The target was a metal-dependent hydrolase related to alanyl-tRNA synthetase, with this sequence: MTTRLFFDNDTLAADVNVLSCTPDGEQFALILQETIFHPQGGGQPSDIGSIGGSPVLHVVQQQNQVVHYVALPVALGKQPAHVDRERRILNTRMHSAGHVIGNIGESYGWLPIKAHHWPGEGRVSFKRAEKQHPIDINIIQTALEQFIDQDLPRQTRIQGNFREIGFGKLPAYACGGTHVCSLRELGHVVIQSISEKKGVMSVNYTID

The starting design was a 77-residue minibinder: RYYLDREEQREAAMAYSRIMSSDNEIAKKALENINEYSLEEFAAIMKKNMPGLSDKEIERLYYQYKDAGDDGYEYGF

Computed backbone of the complex, before any changes:
């Protein structure tokens, strides 16, 4: 079982204990005793970076383990690990922005049902609830900018292995991903488009 | 299609977390392959392997995570 340090720690560099290094095609699969890398999931792309000088290309969750695919073989035991800061920050901003967009849609009677927080491809999808109100790009953009200006703080609640993230007094969502400490860290978020197909509304967004 | 409200989504995510934190490999594998099962098939597996889950929790879990796609929710939004 891989200890996942990113739940409790914003560290982008640490020494880690490499337990195994197994060839997998042209790459190598690393299992660590503990990790600072966020695996792909929860609508968030994986981290990249390096372990023992080997580039980390992709990280996945496989049941009890976090598997790190690296370009070069890595010696077992203690190795330096570095998470790419720019990618981590952008993924984190995208994920937190998606939560707030979900909150805004929900306040208008649109039920958030799915999210995709990948940079350049941000999308939050909603189902119409029984009583909903019209919503458009300007409504979402204005509400989002107001929450950012208020700099609403991240609120985290943990119950065993269950984690919820919300901002200020906005409703929390269950989430295992990375989030900004407060909403001013989102910077400039752009609501690109809204579409509706077969009763599902999708809000597309970006962060530059 | 059966869509959950926020509190039902929270309950589904809690059930997901309980399964993935367990040592029951059959339940965990069934969850990973949830799209291979009907609700009835999935429920039968979960009732046998995770007896602490209620029928309502199992149903919410199924509708929350079936067809989740490449964004795969570990346990959340």
């Amino acid at each position: 079982m891989t200890t996942r340090l990113f739940f409790d720690n914003d560290t982008l560099a640490a020494d880690v204990n490499v337990l195994s290094c197994t060839p997998d095609g042209e790459q190598f699969a690393l299992i660590l005793q503990e990790t600072i890398f966020h695996p792909q999931g929860g609508g968030q792309p994986s981290d990249i970076g390096s372990i023992g000088g080997s580039p980390v290309l992709h990280v996945v969750q496989q049941q009890n383990q976090v598997v790190h695919y690296v370009a070069l073989p890595v010696a077992l035991g203690k190795q330096p690990a570095h998470v790419d800061r720019e990618r981590r920050i952008l993924n984190t901003r995208m994920h937190s922005a998606g939560h707030v967009i979900g909150n805004i849609g929900e306040s208008y009677g649109w039920l958030p049902i799915k999210a995709h927080h990948w940079p350049g491809e941000g999308r939050v999808s909603f189902k119409r609830a029984e009583k909903q109100h019209p919503i458009d790009i300007n409504i979402i953009q204005t509400a989002l900018e107001q929450f950012i200006d208020q700099d609403l703080p991240r609120q985290t609640r943990i119950q065993g292995n269950f984690r919820e993230i919300g901002f200020g007094k906005l409703p929390a969502y269950a989430c295992g991903g990375t989030h900004v400490c407060s909403l001013r860290e989102l910077g400039h978020v752009v609501i690109q488009s809204i579409s509706e197909k077969k009763g599902v509304m999708s809000v597309n967004y970006t962060i530059d | 299609r059966y869509y959950l409200d926020r509190e039902e989504q929270r309950e589904a995510a809690m059930a997901y977390s309980r399964i993935m934190s367990s040592d029951n490999e059959i339940a965990k594998k069934a969850l990973e392959n949830i799209n291979e099962y009907s609700l009835e098939e999935f429920a039968a597996i979960m009732k046998k392997n995770m007896p602490g889950l209620s029928d309502k929790e199992i149903e919410r879990l199924y509708y929350q995570y079936k067809d989740a796609g490449d964004d795969g929710y570990e346990y959340g939004f």

The binder's first helix lay against target Glu106, Phe162 and Glu164, its second helix touched target Gln63, and its C-terminal tail reached target Gly42, Gly43 and the strand from Pro112 to His116. All structures and outcomes here were computed, not measured.

The first step was R6K/E74H, and bearing these edits, the binder was predicted to bind less strongly than the start. Binder Arg6 had formed a salt bridge with target Glu106, whereas lysine found no steady partner. Binder residue 74 traded its salt bridge with target Arg4 for contacts with target His116 and Trp118, and the pose changed. The lost bridges may have outweighed the gain. The start remained the incumbent, the best design so far.

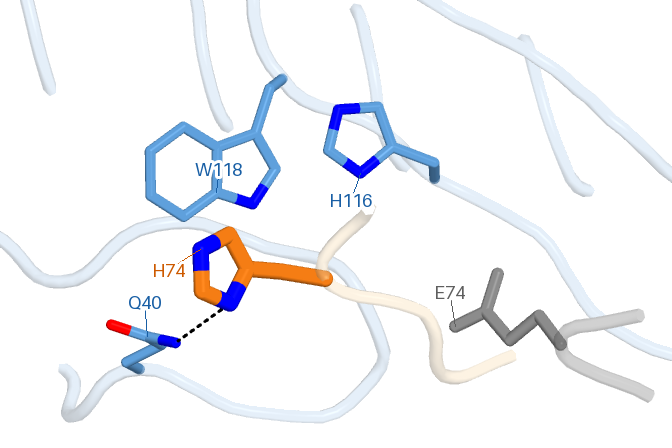
E74H near target Gln40, His116 and Trp118, overlaid on the new pose, with the old side chain gray, the new orange and the target blue. These views use one predicted model apiece and draw its polar contacts as dashes; the text follows the consensus of the predictions, so the two can differ.

Following Y73F/E74P, the target was expected to be bound better than by the incumbent. Binder residue 73 still rested on target Lys114 without its hydroxyl, while Pro74 gave up the bridge to target Arg4. Binder Asp70 gained hydrogen bonds to target Gln40 and Gly43, perhaps because proline stiffened the tail. Both edits were carried forward.

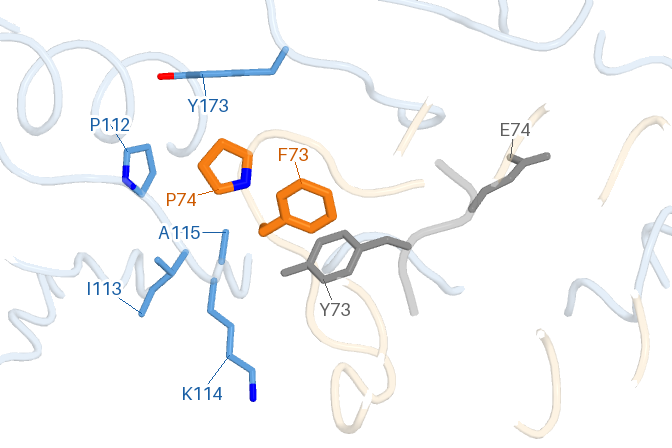
Y73F/E74P beside target Pro112 through Ala115 and Tyr173, overlaid on the new pose.

For F73G/G76L, the modelled interface was about as good as the incumbent's. Binder Gly73 let go of target Lys114, and residue 76 moved its backbone hydrogen bond from target Gly176 to Ala115. Gains and losses elsewhere may also have balanced, and the incumbent stayed.

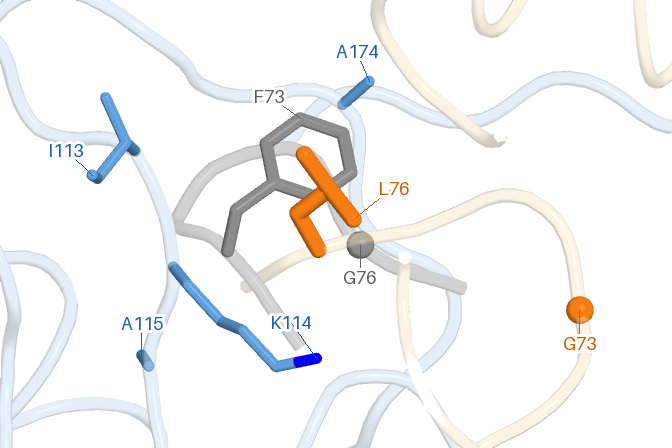
F73G/G76L near target Ile113, Lys114, Ala115 and Ala174.

Our model estimated that K28N/E41Q greatly boosted binding. Binder Lys28 had only grazed target Asn64, but the shorter, neutral asparagine settled against both Gln63 and Asn64. Binder Tyr16 also gained a hydrogen bond to target Gln61. Binder residue 41 had no steady contact either way, making Asn28 the likelier contributor, though neither edit was tested alone. Both joined the incumbent.

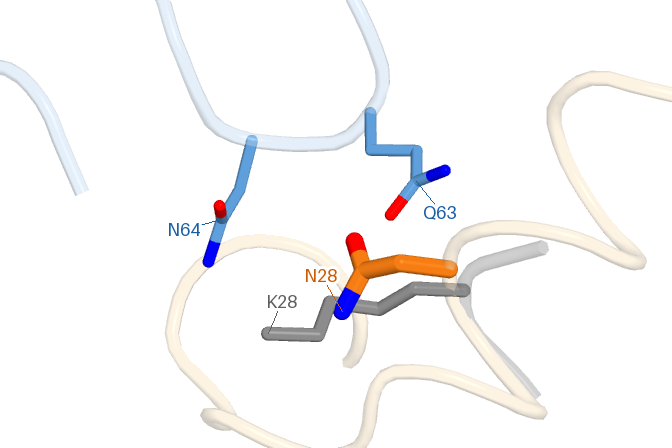
K28N beside target Gln63 and Asn64.

Next came A13L/D71L. Relative to the incumbent, predicted affinity was sharply lowered. Binder Ala13 had sat against target Phe162, while leucine met Ala174 instead. Binder Leu71 still touched target His116 but could not replace aspartate's hydrogen bond. Either change could have been costly.

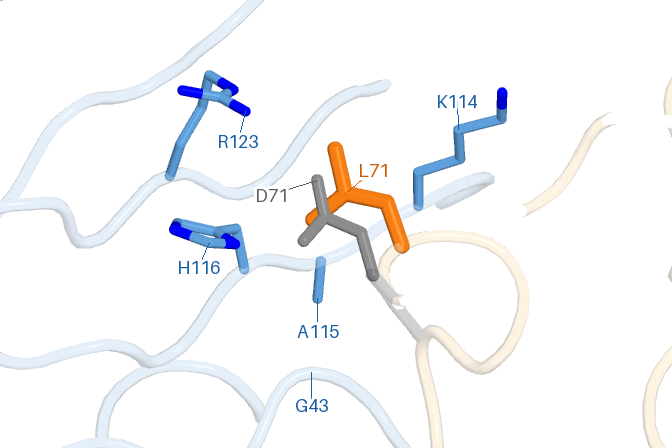
D71L near target Lys114, Ala115 and His116.

Bearing L4F/A13L, the binder was predicted to bind far less strongly than the incumbent. Binder residue 4 only skimmed target Leu111 before and after, and Leu13 touched target Phe162 and Ala174. These contacts did not explain the drop, though the recurrence of A13L suggested that position 13 had little room.

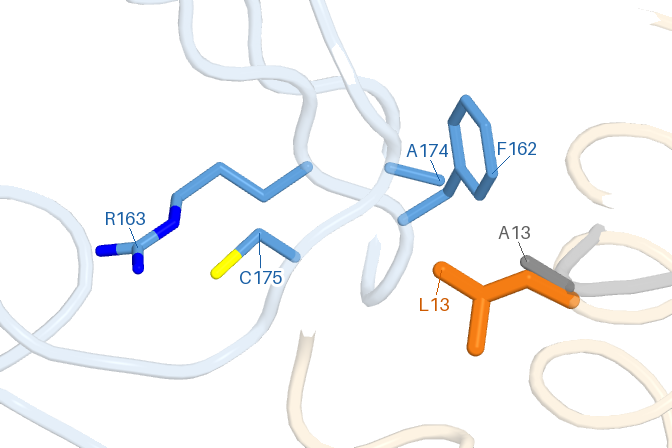
A13L near target Phe162, Arg163, Ala174 and Cys175.

Following Y3R/A13Y, binding was expected to be far worse than the incumbent's. Binder Tyr3 had lain against target Ile113 and Lys127, and Ala13 against target Phe162. The variant could not be placed reliably, so crowding by the new ring was only a guess.

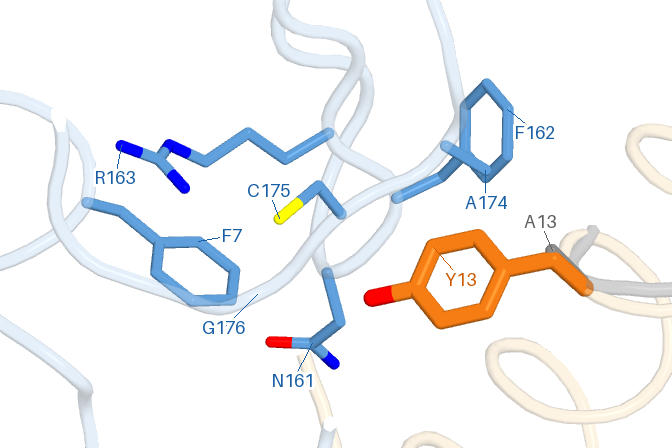
A13Y laid onto the earlier pose, near target Phe162 and Ala174.

For A68E/Y75I, the computed interface was worse than the incumbent's. Binder Glu68 found no lasting partner. Binder Tyr75 had leaned on target Cys175 and Gly176, whereas isoleucine moved to the target strand around Ile113. This rearrangement may have cost more than it gained, since binder Asp71 lost its hydrogen bond to target His116.

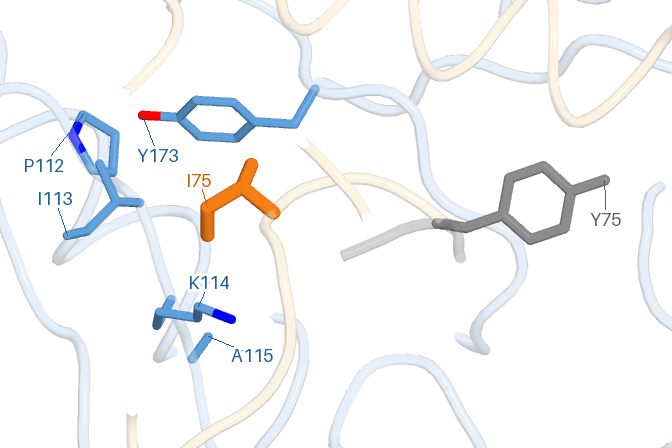
Y75I near target Pro112, Ile113, Lys114 and Tyr173, overlaid on the new pose.

Our model estimated that R10K/A13L greatly diminished binding compared with the incumbent. Binder Arg10 had rested on target Phe162 and paired with Glu164, but lysine held neither. Binder Leu13 still touched target Phe162, and its bulk may have disturbed neighbouring contacts along the helix.

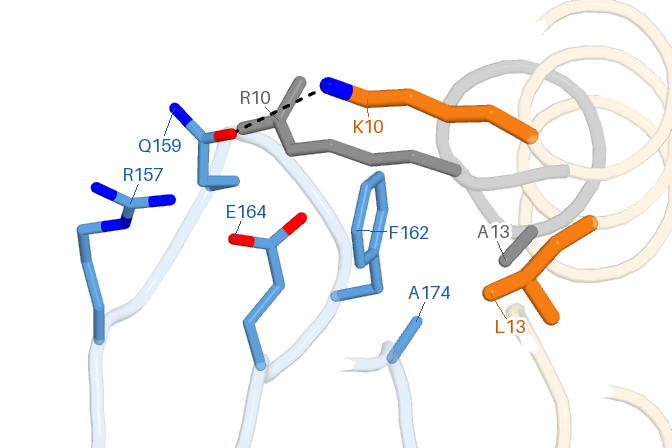
R10K/A13L near target Arg157, Phe162, Glu164 and Ala174.

The next step was D23E/D71N, which left predicted affinity about level with the incumbent's. Binder residue 23 stayed at the fringe, near target Asn64. Binder Asn71 hydrogen-bonded to the backbone of target Ala115 instead of to His116, suggesting that a neutral polar group could serve here. Neither edit was kept.

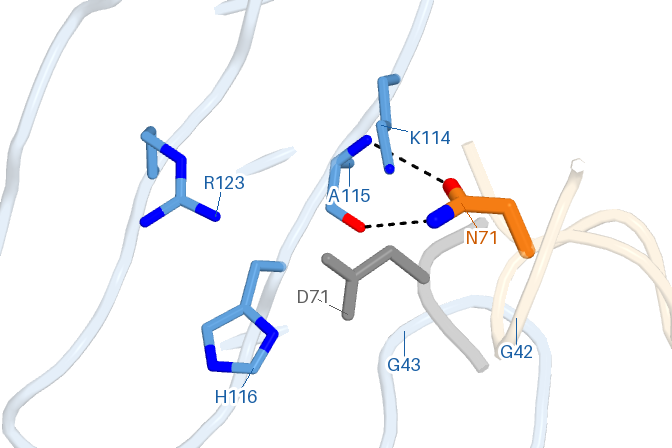
D71N near target Lys114, Ala115 and His116.

Bearing Q9H/Y75K, the binder was predicted to bind far less strongly than the incumbent. Binder Gln9 had hydrogen-bonded to the backbone of target Pro112, which the less flexible histidine did not. Binder Lys75 merely brushed target Gly42, where tyrosine had covered Cys175 and Gly176. Both losses plausibly mattered.

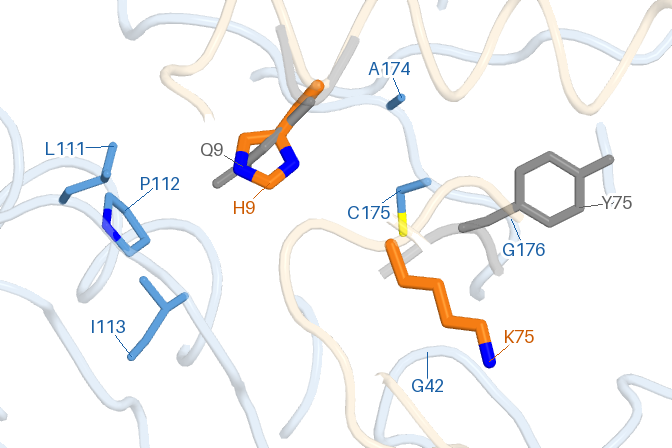
Q9H/Y75K near target Gly42, Pro112, Cys175 and Gly176.

Following A13W/F73W, the target was expected to be bound worse than by the incumbent. Binder Trp13 touched target Phe162 and Ala174. Binder Phe73 by now only grazed target Gly42, whereas tryptophan spread over target Pro112 through Ala115 and Tyr173. That added packing may have partly offset a penalty for bulk at binder position 13.

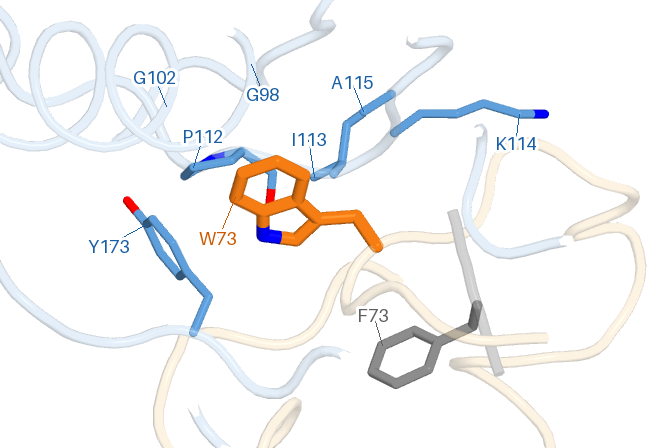
F73W beside target Pro112 through Ala115 and Tyr173, overlaid on the new pose.

For E25P/F77M, the modelled interface roughly equalled the incumbent's, so neither edit was adopted. Binder residue 25 kept its light touch on target Gln63. Binder Phe77 had nestled among target His99, Pro112, Ala115 and Tyr173, while methionine just reached Gln61. The contacts did not explain why leaving that pocket cost so little.

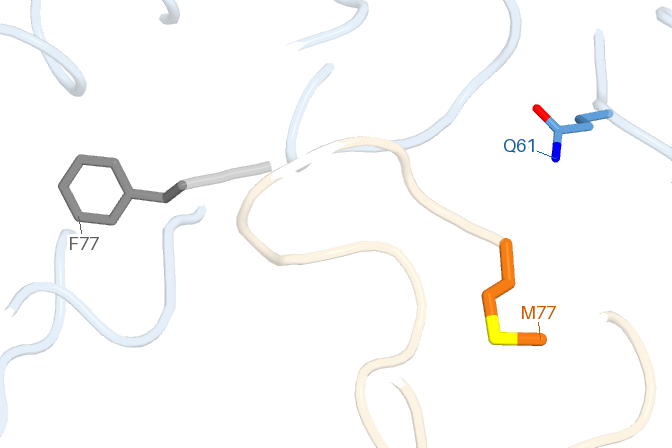
F77M near target Gln61, overlaid on the new pose.

Our model estimated that D23Y/G72S cut binding far below the incumbent's. Binder Tyr23 added packing on target Met1 and Asn64, but binder Met20 lost its hold on that asparagine, and binder Tyr16 its bond to target Gln61. Binder Ser72 lost glycine's faint contacts. Possibly the new ring displaced better interactions nearby.

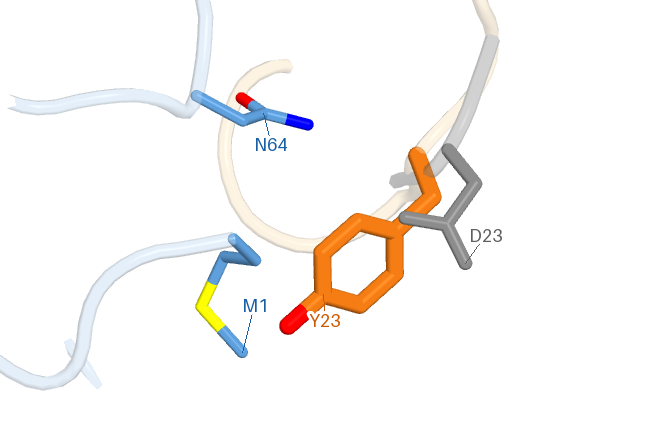
D23Y beside target Met1 and Asn64.

Then came R10K/G72I, and predicted affinity was raised relative to the incumbent. With Ala13 in place, binder Lys10 kept the contact with target Phe162 and the bridge to Glu164, without arginine's close approach to the like-charged target Arg157. Binder Ile72 only skimmed target Ile113 and Lys114, while the backbones of binder Tyr3 and Leu4 gained hydrogen bonds to target Lys127. Reduced repulsion may have helped, but the edits were not separated. Both were carried forward.

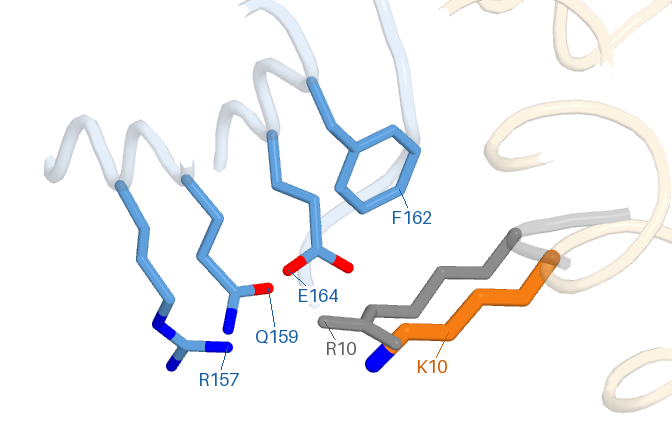
R10K near target Arg157, Gln159, Phe162 and Glu164.

Bearing Y3E/R6E, the binder was predicted to bind far less strongly than the new incumbent. Binder Tyr3 had rested on target Ile113, and binder Arg6 had paired with target Glu106. No trustworthy pose emerged, but a glutamate facing Glu106 would plausibly turn attraction into repulsion.

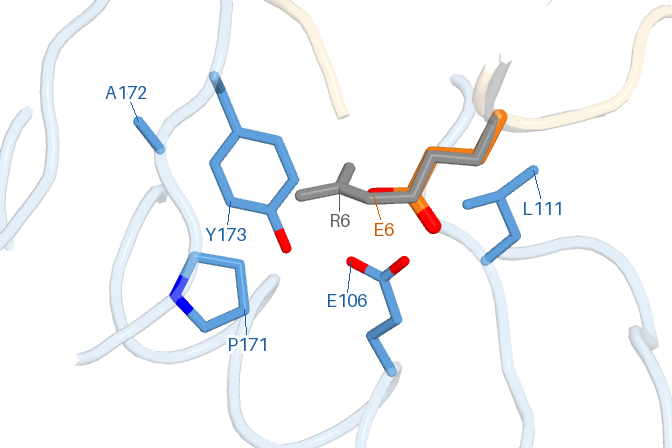
R6E laid onto the earlier pose, near target Glu106, Leu111 and Ala172.

Following E32T/Y75L, the target was expected to be bound worse than by the incumbent. Binder Glu32 had lain along target Gln62 and Gln63, hydrogen-bonding to the latter's backbone, while threonine, perhaps too short, scarcely reached Gln63. Binder Leu75 also met target Gly42 more lightly than tyrosine had.

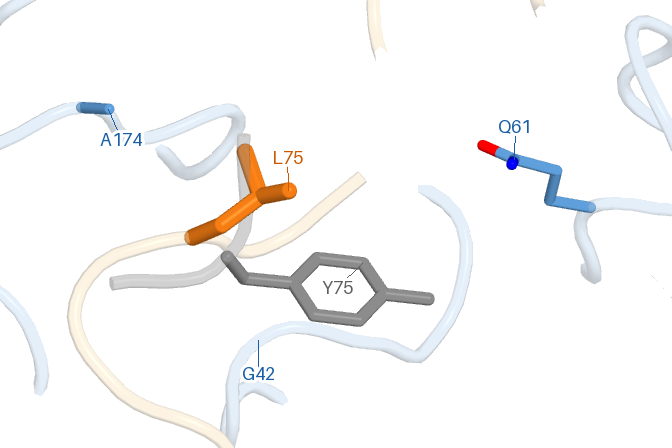
Y75L near target Gly42, Gln61 and Ala174.

The best design overall carried R10K/K28N/E41Q/G72I/Y73F/E74P and was predicted to bind far better than the start, with a confidently modelled interface: RYYLDREEQKEAAMAYSRIMSSDNEIANKALENINEYSLEQFAAIMKKNMPGLSDKEIERLYYQYKDAGDDIFPYGF

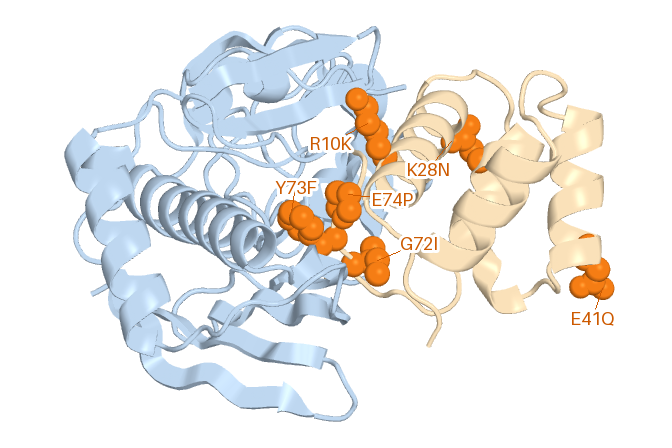
The whole final complex, with the target pale blue, the binder pale orange and side chains that differ from the start as orange spheres.

So what did this target want? Because edits came in pairs, each preference was an inference. On the binder's first helix, the predictions favored arginine at 6 for target Glu106, glutamine at 9 for the backbone of target Pro112, a positive charge at 10 for target Glu164, and a small alanine at 13 against target Phe162. Along target Gln61 through Asn64, they favored binder Tyr16 and Met20 together with the polar Asn28 and Glu32.

In the binder's tail, they favored hydrogen-bonding side chains at 70 and 71, proline at 74, tyrosine at 75, and phenylalanine at 73, which ended up in the pocket by target His99 and Tyr173 once filled by binder Phe77. They argued against negative charge facing target Glu106, a large ring at binder position 23, a greasy side chain at 71 and, most consistently, bulk at 13.